The target is coenzyme PQQ synthesis protein D (PqqD) from Bacillota: MKIKEGYLVREIADCYIVVPVGERVIEFKGIMTLNDTGNFIWRCLTEDISYNQLLTSILDEYEIDEVTAKADLDDFIQSARESGVLEE

The starting antibody Fv, numbered sequentially along each of its VH and VL chains: VH: QVQLKESGPGLVAPSQSLSITCTVSGFSLTDYVANWVRQPPEKGLEWLGMILYNDYPAYNSALKSRLSITKDNSKSQVFLKMNSLQTDDTARYYCAMEGQYDIREYWGQGTLVTVSA VL: NIMMTQSPSSLAVSAGEKVTMSCKSSQSLLLSNIDLNFLAWYQQKPGQSPKLLIYWASLRLSGVPDRFTGSGSGTDFTLTINSVQTEDLAVYYCHQFFYHYTFGGGTKLEIK

The predicted pose of the binder on its target:
């Protein structure tokens, strides 16, 4: 899975906002906002990566348990699907 | 230290094509969005287009049919091509970099392109 | 494209005076669910490249003096310089980054 092309992440304070550019403006379904963990996941998804590889990357980057990391990752994936930014 | 340098032809005849190269040092293009902006003499700024870190371009809709923006990450270069030049395309052409994930922004000094018969 | 209209086109003031300049957009730049305006202000001094001053309508970049204040929302935006300094001689551009990018025509500030 990976993030579709044509999206720009813009920083404001401790928040990151996903903005469409070019032809993506037409299909824009809703604002996706990211915290620091969400921005990390987004950066990993700029390349095609499996769920398990991405989960491993989260566990390596953060001092959190696997149950919390899975919950955070699943929430991110659901939001990315709803916003139309994810390519599976 | 960060530097951006635009390199262009200086003088171009009408109906010809313009090619400008922006050469970047001090950071990787893979983390930045590259923008092209022009400024006619004694006039305001006009955005031409951008290219995302993943080579996805977007263009000013009024100019889209004449523009092509590409880049080569390994050479740290961004390219602007513009077709069918006319005298009102005379301007200083800037490249500007904005952070993909932060608010950092860098501008080149711009290169003057004169379109004259 | 979203049209950006700035006024006045030029003004001249004495050092220490307060300056206000206007920027109006043809469409709202406010995303109301996140309460953010996709507007920036640029300063361009004579012979120099543009410099970003204000982002998200009201956020000063690091190193920008606090005499510069951005305000407004939706379609109406203001840049204020509370006590103009001689080094503030420039053209000021508003810029929308909601989709595609558009600059206003600029406001030229001169110091008497």
């Amino acid at each position: 899975m990976k993030i579709k092309e044509g999206y720009l992440v813009r920083e404001i304070a401790d928040c990151y906002i996903v903005v469409p550019v070019g032809e993506r403006v037409i299909e824009f379904k809703g604002i996706m906002t990211l915290n620091d963990t969400g921005n990390f996941i987004w950066r990993c998804l700029t390349e095609d990566i499996s769920y398990n590889q991405l989960l491993t990357s989260i566990l390596d980057e953060y001092e959190i348990d696997e149950v919390t990391a899975k919950a955070d990752l699943d929430d991110f994936i659901q939001s990315a699907r709803e916003s139309g930014v994810l390519e599976e | 230290q960060v530097q951006l340098k635009e390199s262009g032809p200086g003088l171009v005849a009408p109906s010809q094509s313009l090619s400008i190269t922006c050469t970047v040092s001090g950071f990787s293009l893979t983390d930045y969005v590259a923008n092209w902006v022009r400024q006619p003499p004694e006039k305001g700024l006009e955005w031409l287009g951008m290219i995302l870190y993943n080579d996805y371009p977007a263009y000013n809709s009024a100019l889209k049919s004449r523009l092509s923006i590409t880049k080569d990450n390994s050479k740290s270069q961004v390219f602007l091509k513009m077709n069918s030049l006319q005298t009102d395309d005379t301007a200083r052409y800037y490249c500007a970099m904005e952070g993909q994930y932060d608010i950092r922004e860098y501008w080149g000094q711009g290169t003057l392109v004169t379109v004259s018969a | 494209n979203i049209m950006m209209t700035q006024s006045p086109s030029s003004l001249a003031v004495s050092a220490g005076e307060k300056v206000t300049m206007s920027c109006k957009s043809s469409q709202s730049l406010l995303l109301s669910n996140i309460d953010l305006n996709f507007l920036a202000w640029y300063q361009q001094k004579p012979g120099q490249s543009p410099k970003l001053l204000i982002y998200w309508a009201s956020l000063r970049l690091s190193g920008v003096p606090d005499r510069f204040t951005g305000s407004g929302s939706g379609t109406d935006f203001t840049l204020t310089i509370n006590s103009v300094q001689t080094e503030d001689l420039a053209v000021y551009y508003c810029h929308q980054f909601f989709y595609h990018y558009t600059f206003g025509g600029g406001t030229k500030l001169e110091i008497k």

Every structure here, and every verdict on whether binding rises, falls or holds, comes from computation rather than measurement.

What happens with VH Y56M, which replaces a CDR-H2 tyrosine that rests against target Glu5, Gly6 and Val21 and hydrogen bonds to the backbone of target Glu23?

The substitution is predicted to be damaging, so the starting design remains the reference, the best design so far and the basis of the next step. The model cannot place the variant reliably. Methionine has neither a flat ring nor a hydroxyl, and probably cannot reproduce the tyrosine's fit.

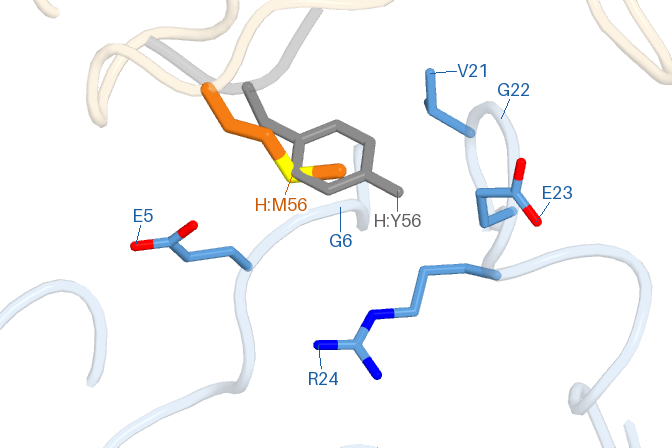
VH Y56M, with the old side chain in gray, the new one in orange, and target residues including Glu5, Gly6, Val21 and Glu23 in blue. The close-ups each come from a single predicted structure, whose polar contacts are dashed; the text follows the consensus of the predictions, so the two can differ.

How does VH I103Y fare together with VL Y55N/Y101I? VH Ile103, in CDR-H3, grazes target Glu11, while framework VL Tyr55 and CDR-L3 VL Tyr101 both hydrogen bond to target Arg10.

The combination is predicted to be tolerated, with no clear gain, and the reference stays. VH Tyr103 lies against target Val9, Glu11 and Tyr16 and hydrogen bonds to Asn39, but neither new VL residue keeps a steady contact. The gains and losses may cancel.

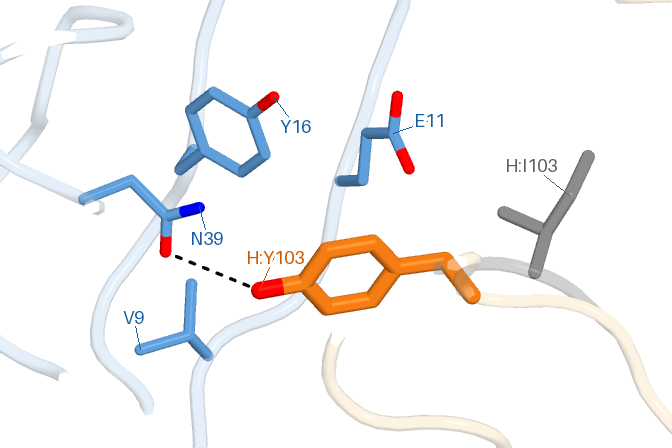
VH I103Y beside target Val9, Glu11, Tyr16 and Asn39.

What follows from VH Y56A with VL Y99I/Y101D? These replace the ring over target Glu5, Gly6 and Val21, and the CDR-L3 tyrosines that meet target Val25 and Arg10, respectively.

By the model, this variant is less likely to bind, and it is set aside. No trustworthy complex emerges. Removing three contacting aromatic rings plausibly costs both packing and hydrogen bonds, though no single substitution can be blamed.

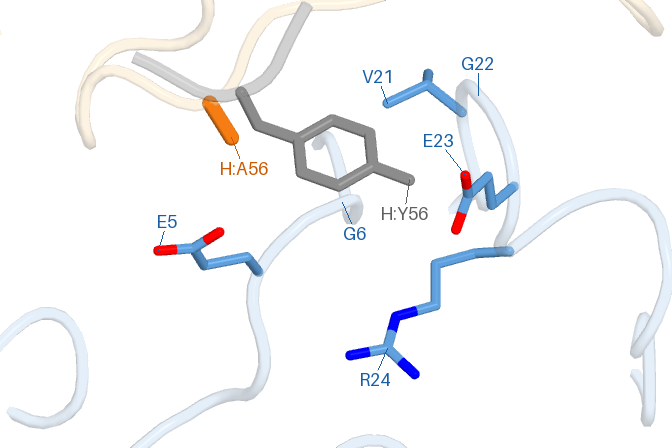
VH Y56A with target Glu5, Gly6 and Val21 through Arg24.

In CDR-H2, VH Leu52 sits against target Gly6 and Val21. What does VH L52F do?

The predicted effect is negative, and the reference is unchanged. The variant's placement is too uncertain for contacts to explain the result. The larger, stiffer ring may be hard to accommodate in this version of the loop.

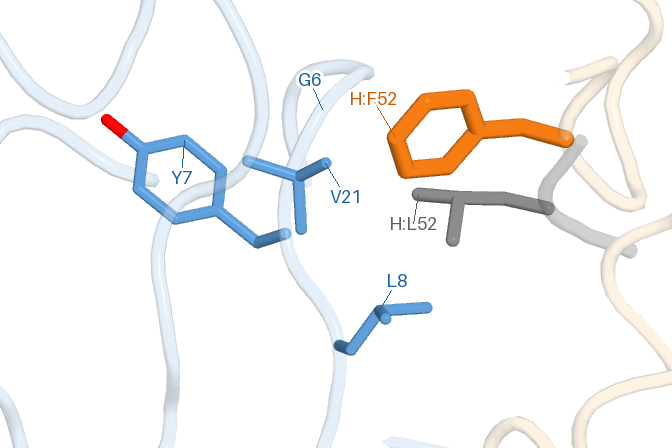
VH L52F near target Gly6, Tyr7, Leu8 and Val21.

VH Glu98, in CDR-H3, forms a salt bridge with target Arg10. How does the design respond to VH E98L?

The result is a predicted loss, so glutamate stays. Although the model finds no dependable binding arrangement, chemistry suggests a reason: leucine leaves the arginine's positive charge without its acidic partner.

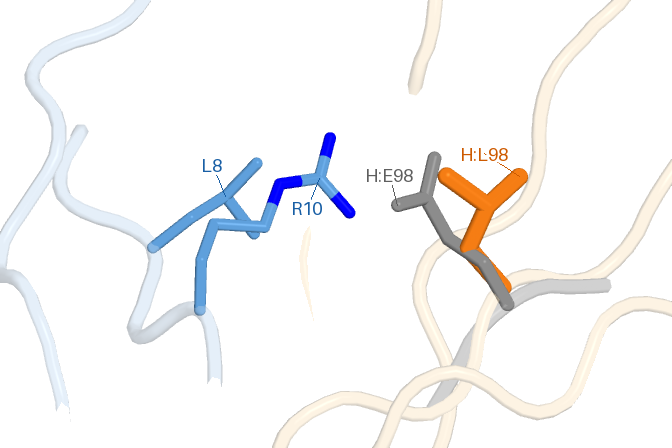
VH E98L next to target Leu8 and Arg10.

What is the effect of VH Y53G/N54K/D102E? In CDR-H2, VH Tyr53 leans on target Thr46 and VH Asn54 brushes target Glu5 and Gly6. In CDR-H3, VH Asp102 just reaches target Glu11.

The modelled interface improves, and this variant becomes the reference. VH Gly53 gives up the Thr46 contact, and VH Glu102 still only skims Glu11. However, VH Lys54 and Asp55 now make backbone hydrogen bonds to target Glu5, VH Asp31 forms a salt bridge with target Arg43, and VH Tyr56 trades packing against target Val21 for a hydrogen bond to its backbone. Glycine may let CDR-H2 settle differently, but the three substitutions cannot be credited separately.

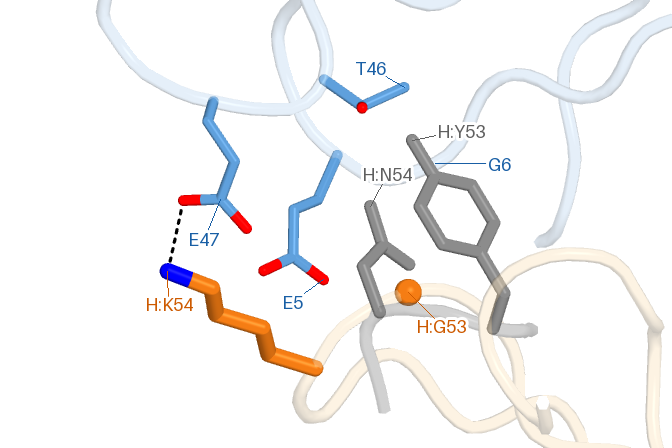
VH Y53G/N54K with target Glu5, Gly6, Thr46 and Glu47.

What does VH L52F do on this reference, where the leucine still contacts target Gly6 and Val21?

Here it is predicted to be advantageous and is carried forward. VH Phe52 keeps both contacts and adds target Tyr7 and Leu8, while VH Tyr56 regains its packing against target Val21. The same substitution was unfavorable earlier, so context matters. The neighboring changes at VH 53 and 54 may have given the ring room.

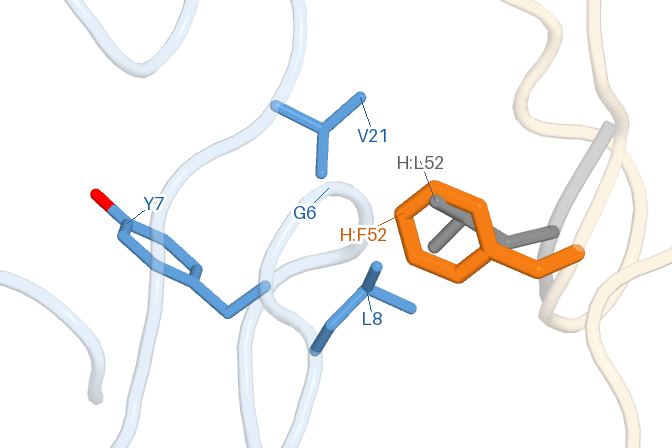
VH L52F among target Gly6, Tyr7, Leu8 and Val21.

Suppose VH F52L/E102D is combined with VL Y99V. VH Phe52 covers target Gly6, Tyr7, Leu8 and Val21, VH Glu102 grazes target Glu11, and VL Tyr99 rests on target Val25. Which way does the prediction move?

The modelled interface deteriorates, and the reference holds. VH Leu52 misses target Tyr7, and the salt bridge from VH Asp31 to target Arg43 disappears. VH Asp102 remains peripheral, and VL Val99 still meets Val25. Smaller side chains at VH 52 or VL 99 could each contribute.

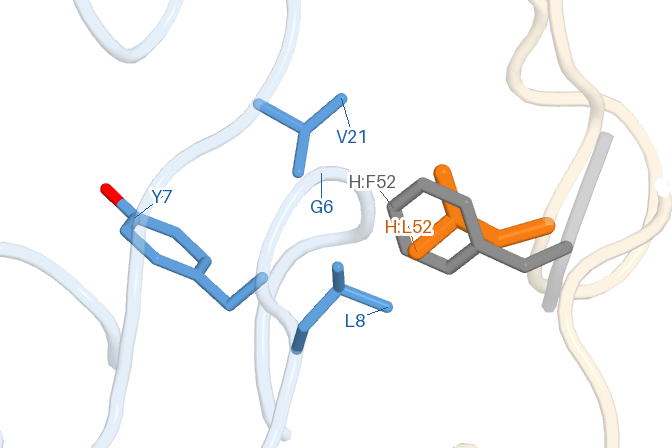
VH F52L with target Gly6, Tyr7, Leu8 and Val21.

What if VH F52Q alone puts a polar amide where the ring covers that same patch?

This is predicted to be damaging, and phenylalanine is retained. VH Gln52 hydrogen bonds to the backbones of target Gly6 and Tyr7 and lies against Tyr7 and Leu8, but no longer against Val21. The salt bridge to target Arg43 also goes. The new bonds probably do not repay the cost of taking an amide out of water and losing broad nonpolar contact.

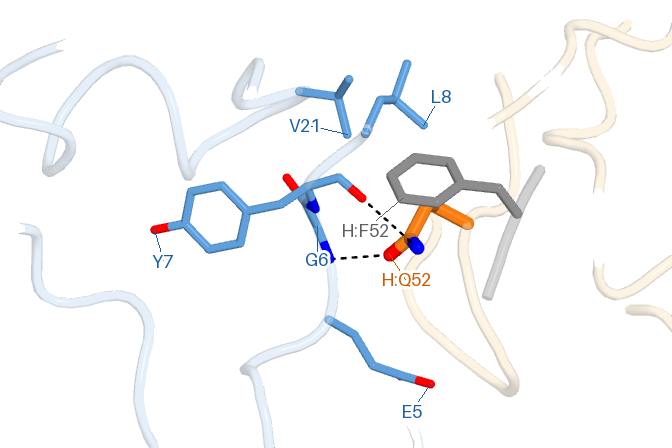
VH F52Q alongside target Glu5 through Leu8 and Val21.

How does VH F52T/E98L/Q100K compare? It replaces the same ring, the salt-bridge partner of target Arg10, and a CDR-H3 glutamine that contacts target Leu8 and hydrogen bonds to the backbone of target Val9.

The predicted loss is large, and nothing is kept. The model offers no reliable complex. Shrinking the ring while removing an acid and adding a positive charge near Arg10 is a plausible cause, though the individual shares are unknown.

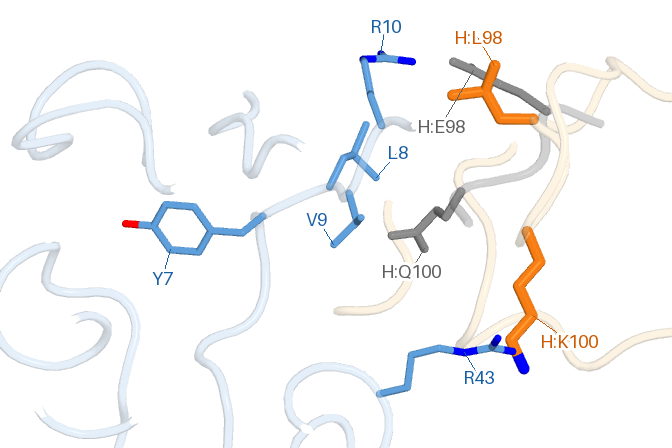
VH E98L/Q100K, with the variant laid onto the earlier design's pose, near target Tyr7 through Arg10 and Arg43.

What comes of VH D31N/E102T/I103L? VH Asp31, in CDR-H1, pairs with target Arg43, while VH Glu102 brushes target Glu11 and VH Ile103 makes a backbone hydrogen bond to it.

The model rates this variant less likely to bind, so the reference stands. VH Asn31 has only a faint contact with Arg43, whereas VH Thr102 and Leu103 behave like their predecessors. The lost charge pair is the likeliest explanation, although this step does not isolate it.

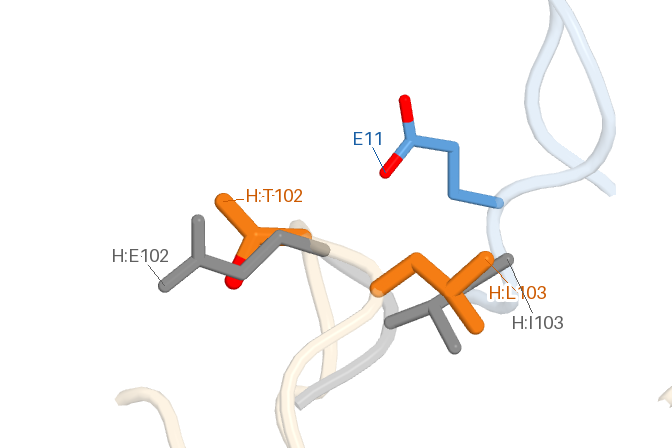
VH E102T/I103L beside target Glu11.

VL Tyr99 lies against target Val25. What does VL Y99L change?

Predicted binding is about the same, and the reference keeps its tyrosine. VL Leu99 only grazes Val25, which suggests that close aromatic packing there is not essential.

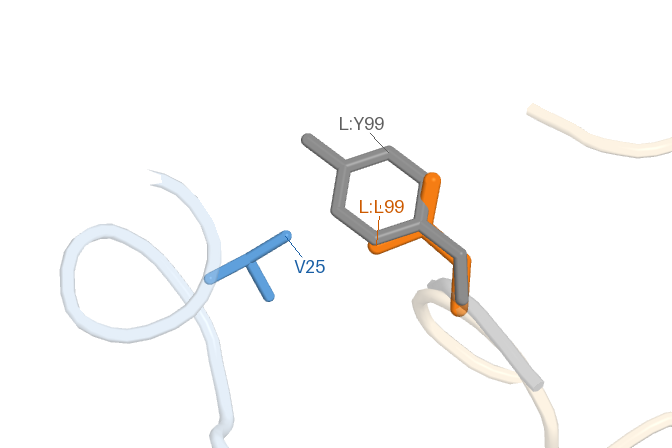
VL Y99L next to target Val25.

VH Tyr56 now contacts target Glu5, Gly6 and Val21 and hydrogen bonds to the Val21 backbone. What is the result of VH Y56N?

The predicted effect is strongly negative, and the substitution is dropped. VH Asn56 hydrogen bonds to Glu5 but loses the ring's packing. Farther away, VL Leu36 loses its contact with target Ile17, as does VL Phe97 with target Arg10. Together with the methionine result, this suggests that the tyrosine helps seat the whole Fv.

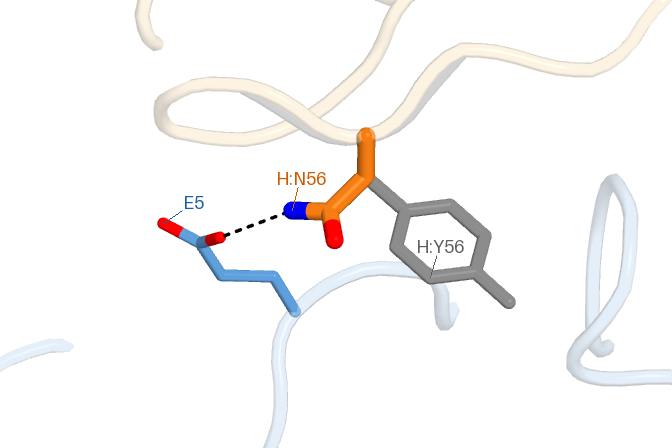
VH Y56N near target Glu5, with the old binder laid onto the new pose.

What about VH I103K, which puts a positive charge where isoleucine makes a backbone hydrogen bond to target Glu11?

The predicted effect is neutral, leaving the reference in place. VH Lys103 merely skims Glu11 and forms no salt bridge. Elsewhere, VL Leu59 gains contact with target Ile12 as VL Leu36 loses target Ile17. A nearby opposite charge apparently does not guarantee a useful pair.

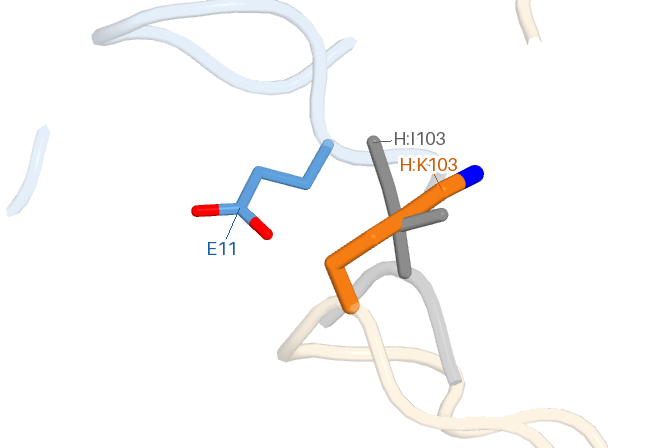
VH I103K with target Glu11.

VH Gln100 rests on target Leu8 and hydrogen bonds to the backbone of target Val9. How does VH Q100I fare?

It brings a predicted gain and becomes the reference. VH Ile100 still contacts Leu8, bonds backbone to backbone with Val9, and adds a backbone hydrogen bond to target Arg10. VH Met50 gains packing against target Val21, although some contacts go, including the salt bridge from VH Asp31 to target Arg43. A nonpolar, beta-branched side chain probably suits Leu8 and favors an extended backbone alongside the target strand.

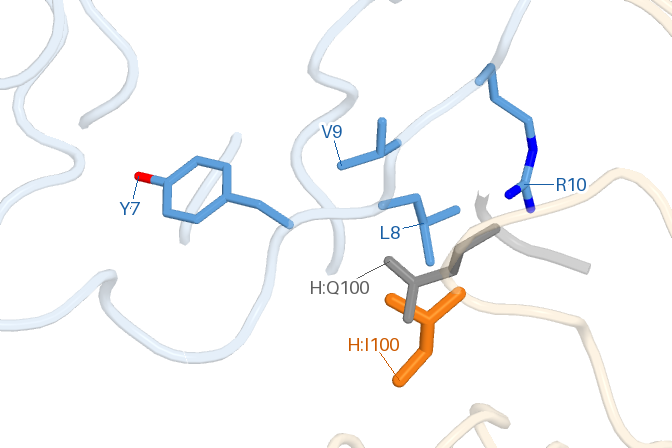
VH Q100I along target Tyr7, Leu8, Val9 and Arg10.

What happens when VH R104K accompanies VL L29V/Y99V? Neither VH Arg104 in CDR-H3 nor VL Leu29 in CDR-L1 touches the target steadily, while VL Tyr99 now contacts target Val25 and Ile26.

The set is predicted to be damaging and is not adopted. VH Lys104 and VL Val29 likewise make no steady contact, and VL Val99 reaches only Val25. VL His100 loses a hydrogen bond to target Glu23, and VL Asn33 loses contact with target Ile31. The losses hint at the VL substitutions without separating them.

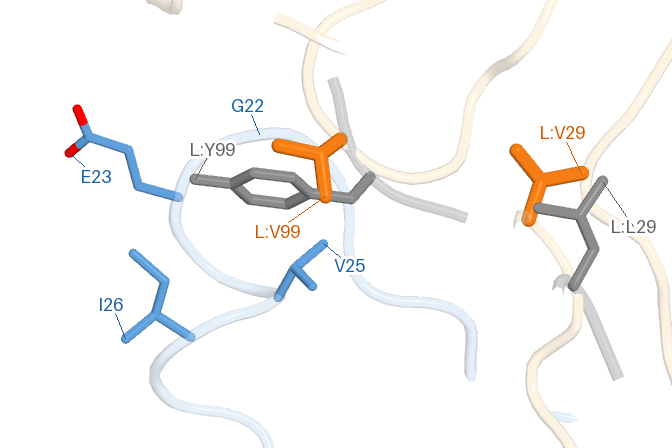
VL L29V/Y99V with target Gly22, Glu23, Val25 and Ile26.

What does VL Y99V do alone, replacing the ring against target Val25 and Ile26?

The modelled interface deteriorates, and tyrosine stays. VL Val99 hardly reaches Val25, and the bond between VL His100 and target Glu23 is again lost, so this substitution could account for the previous result. Since leucine was tolerated on an earlier reference, valine may be too short, or its branching may disturb the loop.

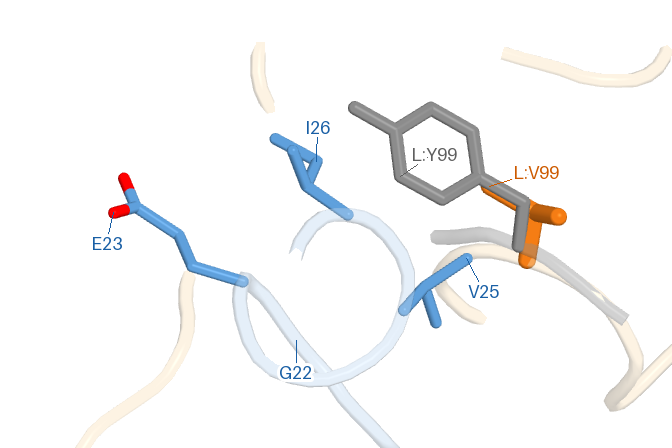
VL Y99V near target Gly22, Glu23, Val25 and Ile26.

The best design overall carries VH L52F/Y53G/N54K/Q100I/D102E and, by the model, is far more likely to bind than the starting design: VH: QVQLKESGPGLVAPSQSLSITCTVSGFSLTDYVANWVRQPPEKGLEWLGMIFGKDYPAYNSALKSRLSITKDNSKSQVFLKMNSLQTDDTARYYCAMEGIYEIREYWGQGTLVTVSA VL: NIMMTQSPSSLAVSAGEKVTMSCKSSQSLLLSNIDLNFLAWYQQKPGQSPKLLIYWASLRLSGVPDRFTGSGSGTDFTLTINSVQTEDLAVYYCHQFFYHYTFGGGTKLEIK

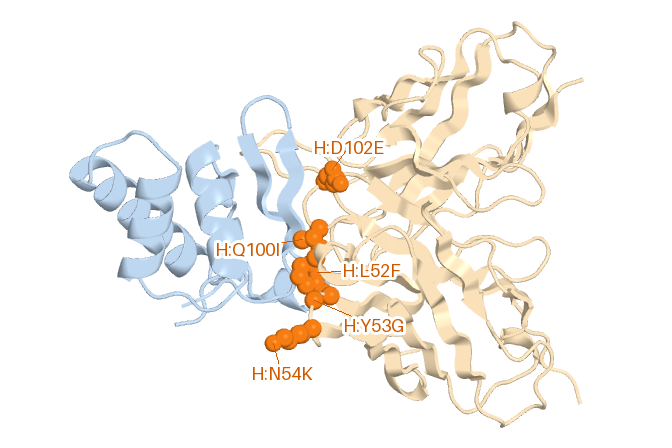
The whole final complex, with the target in pale blue, the binder in pale orange, and side chains that differ from the start as orange spheres.

Against PqqD, the predictions favor two aromatic residues in CDR-H2: VH Phe52 over target Glu5 through Leu8 and Val21, and VH Tyr56, which combines packing with hydrogen bonds to the backbone of target Glu23 and Arg24. The phenylalanine is favored only once VH Y53G/N54K/D102E is present. In CDR-H3, they favor an acid at VH 98 to pair with target Arg10, and nonpolar isoleucine at VH 100 along the target strand.

VL supplies nonpolar and aromatic contacts with target Ile12, Ile17, Val19 and Ile31, though these are not tested directly. At VL 99, facing target Val25, the model prefers a larger side chain such as tyrosine or leucine. VH 103 appears more permissive.

The predictions argue against removing either CDR-H2 ring, neutralizing VH Glu98, or shortening VL 99 to valine. At both VH 52 and VH 56, a small polar residue finds new hydrogen bonds and is still predicted to bind less well than the ring it replaces.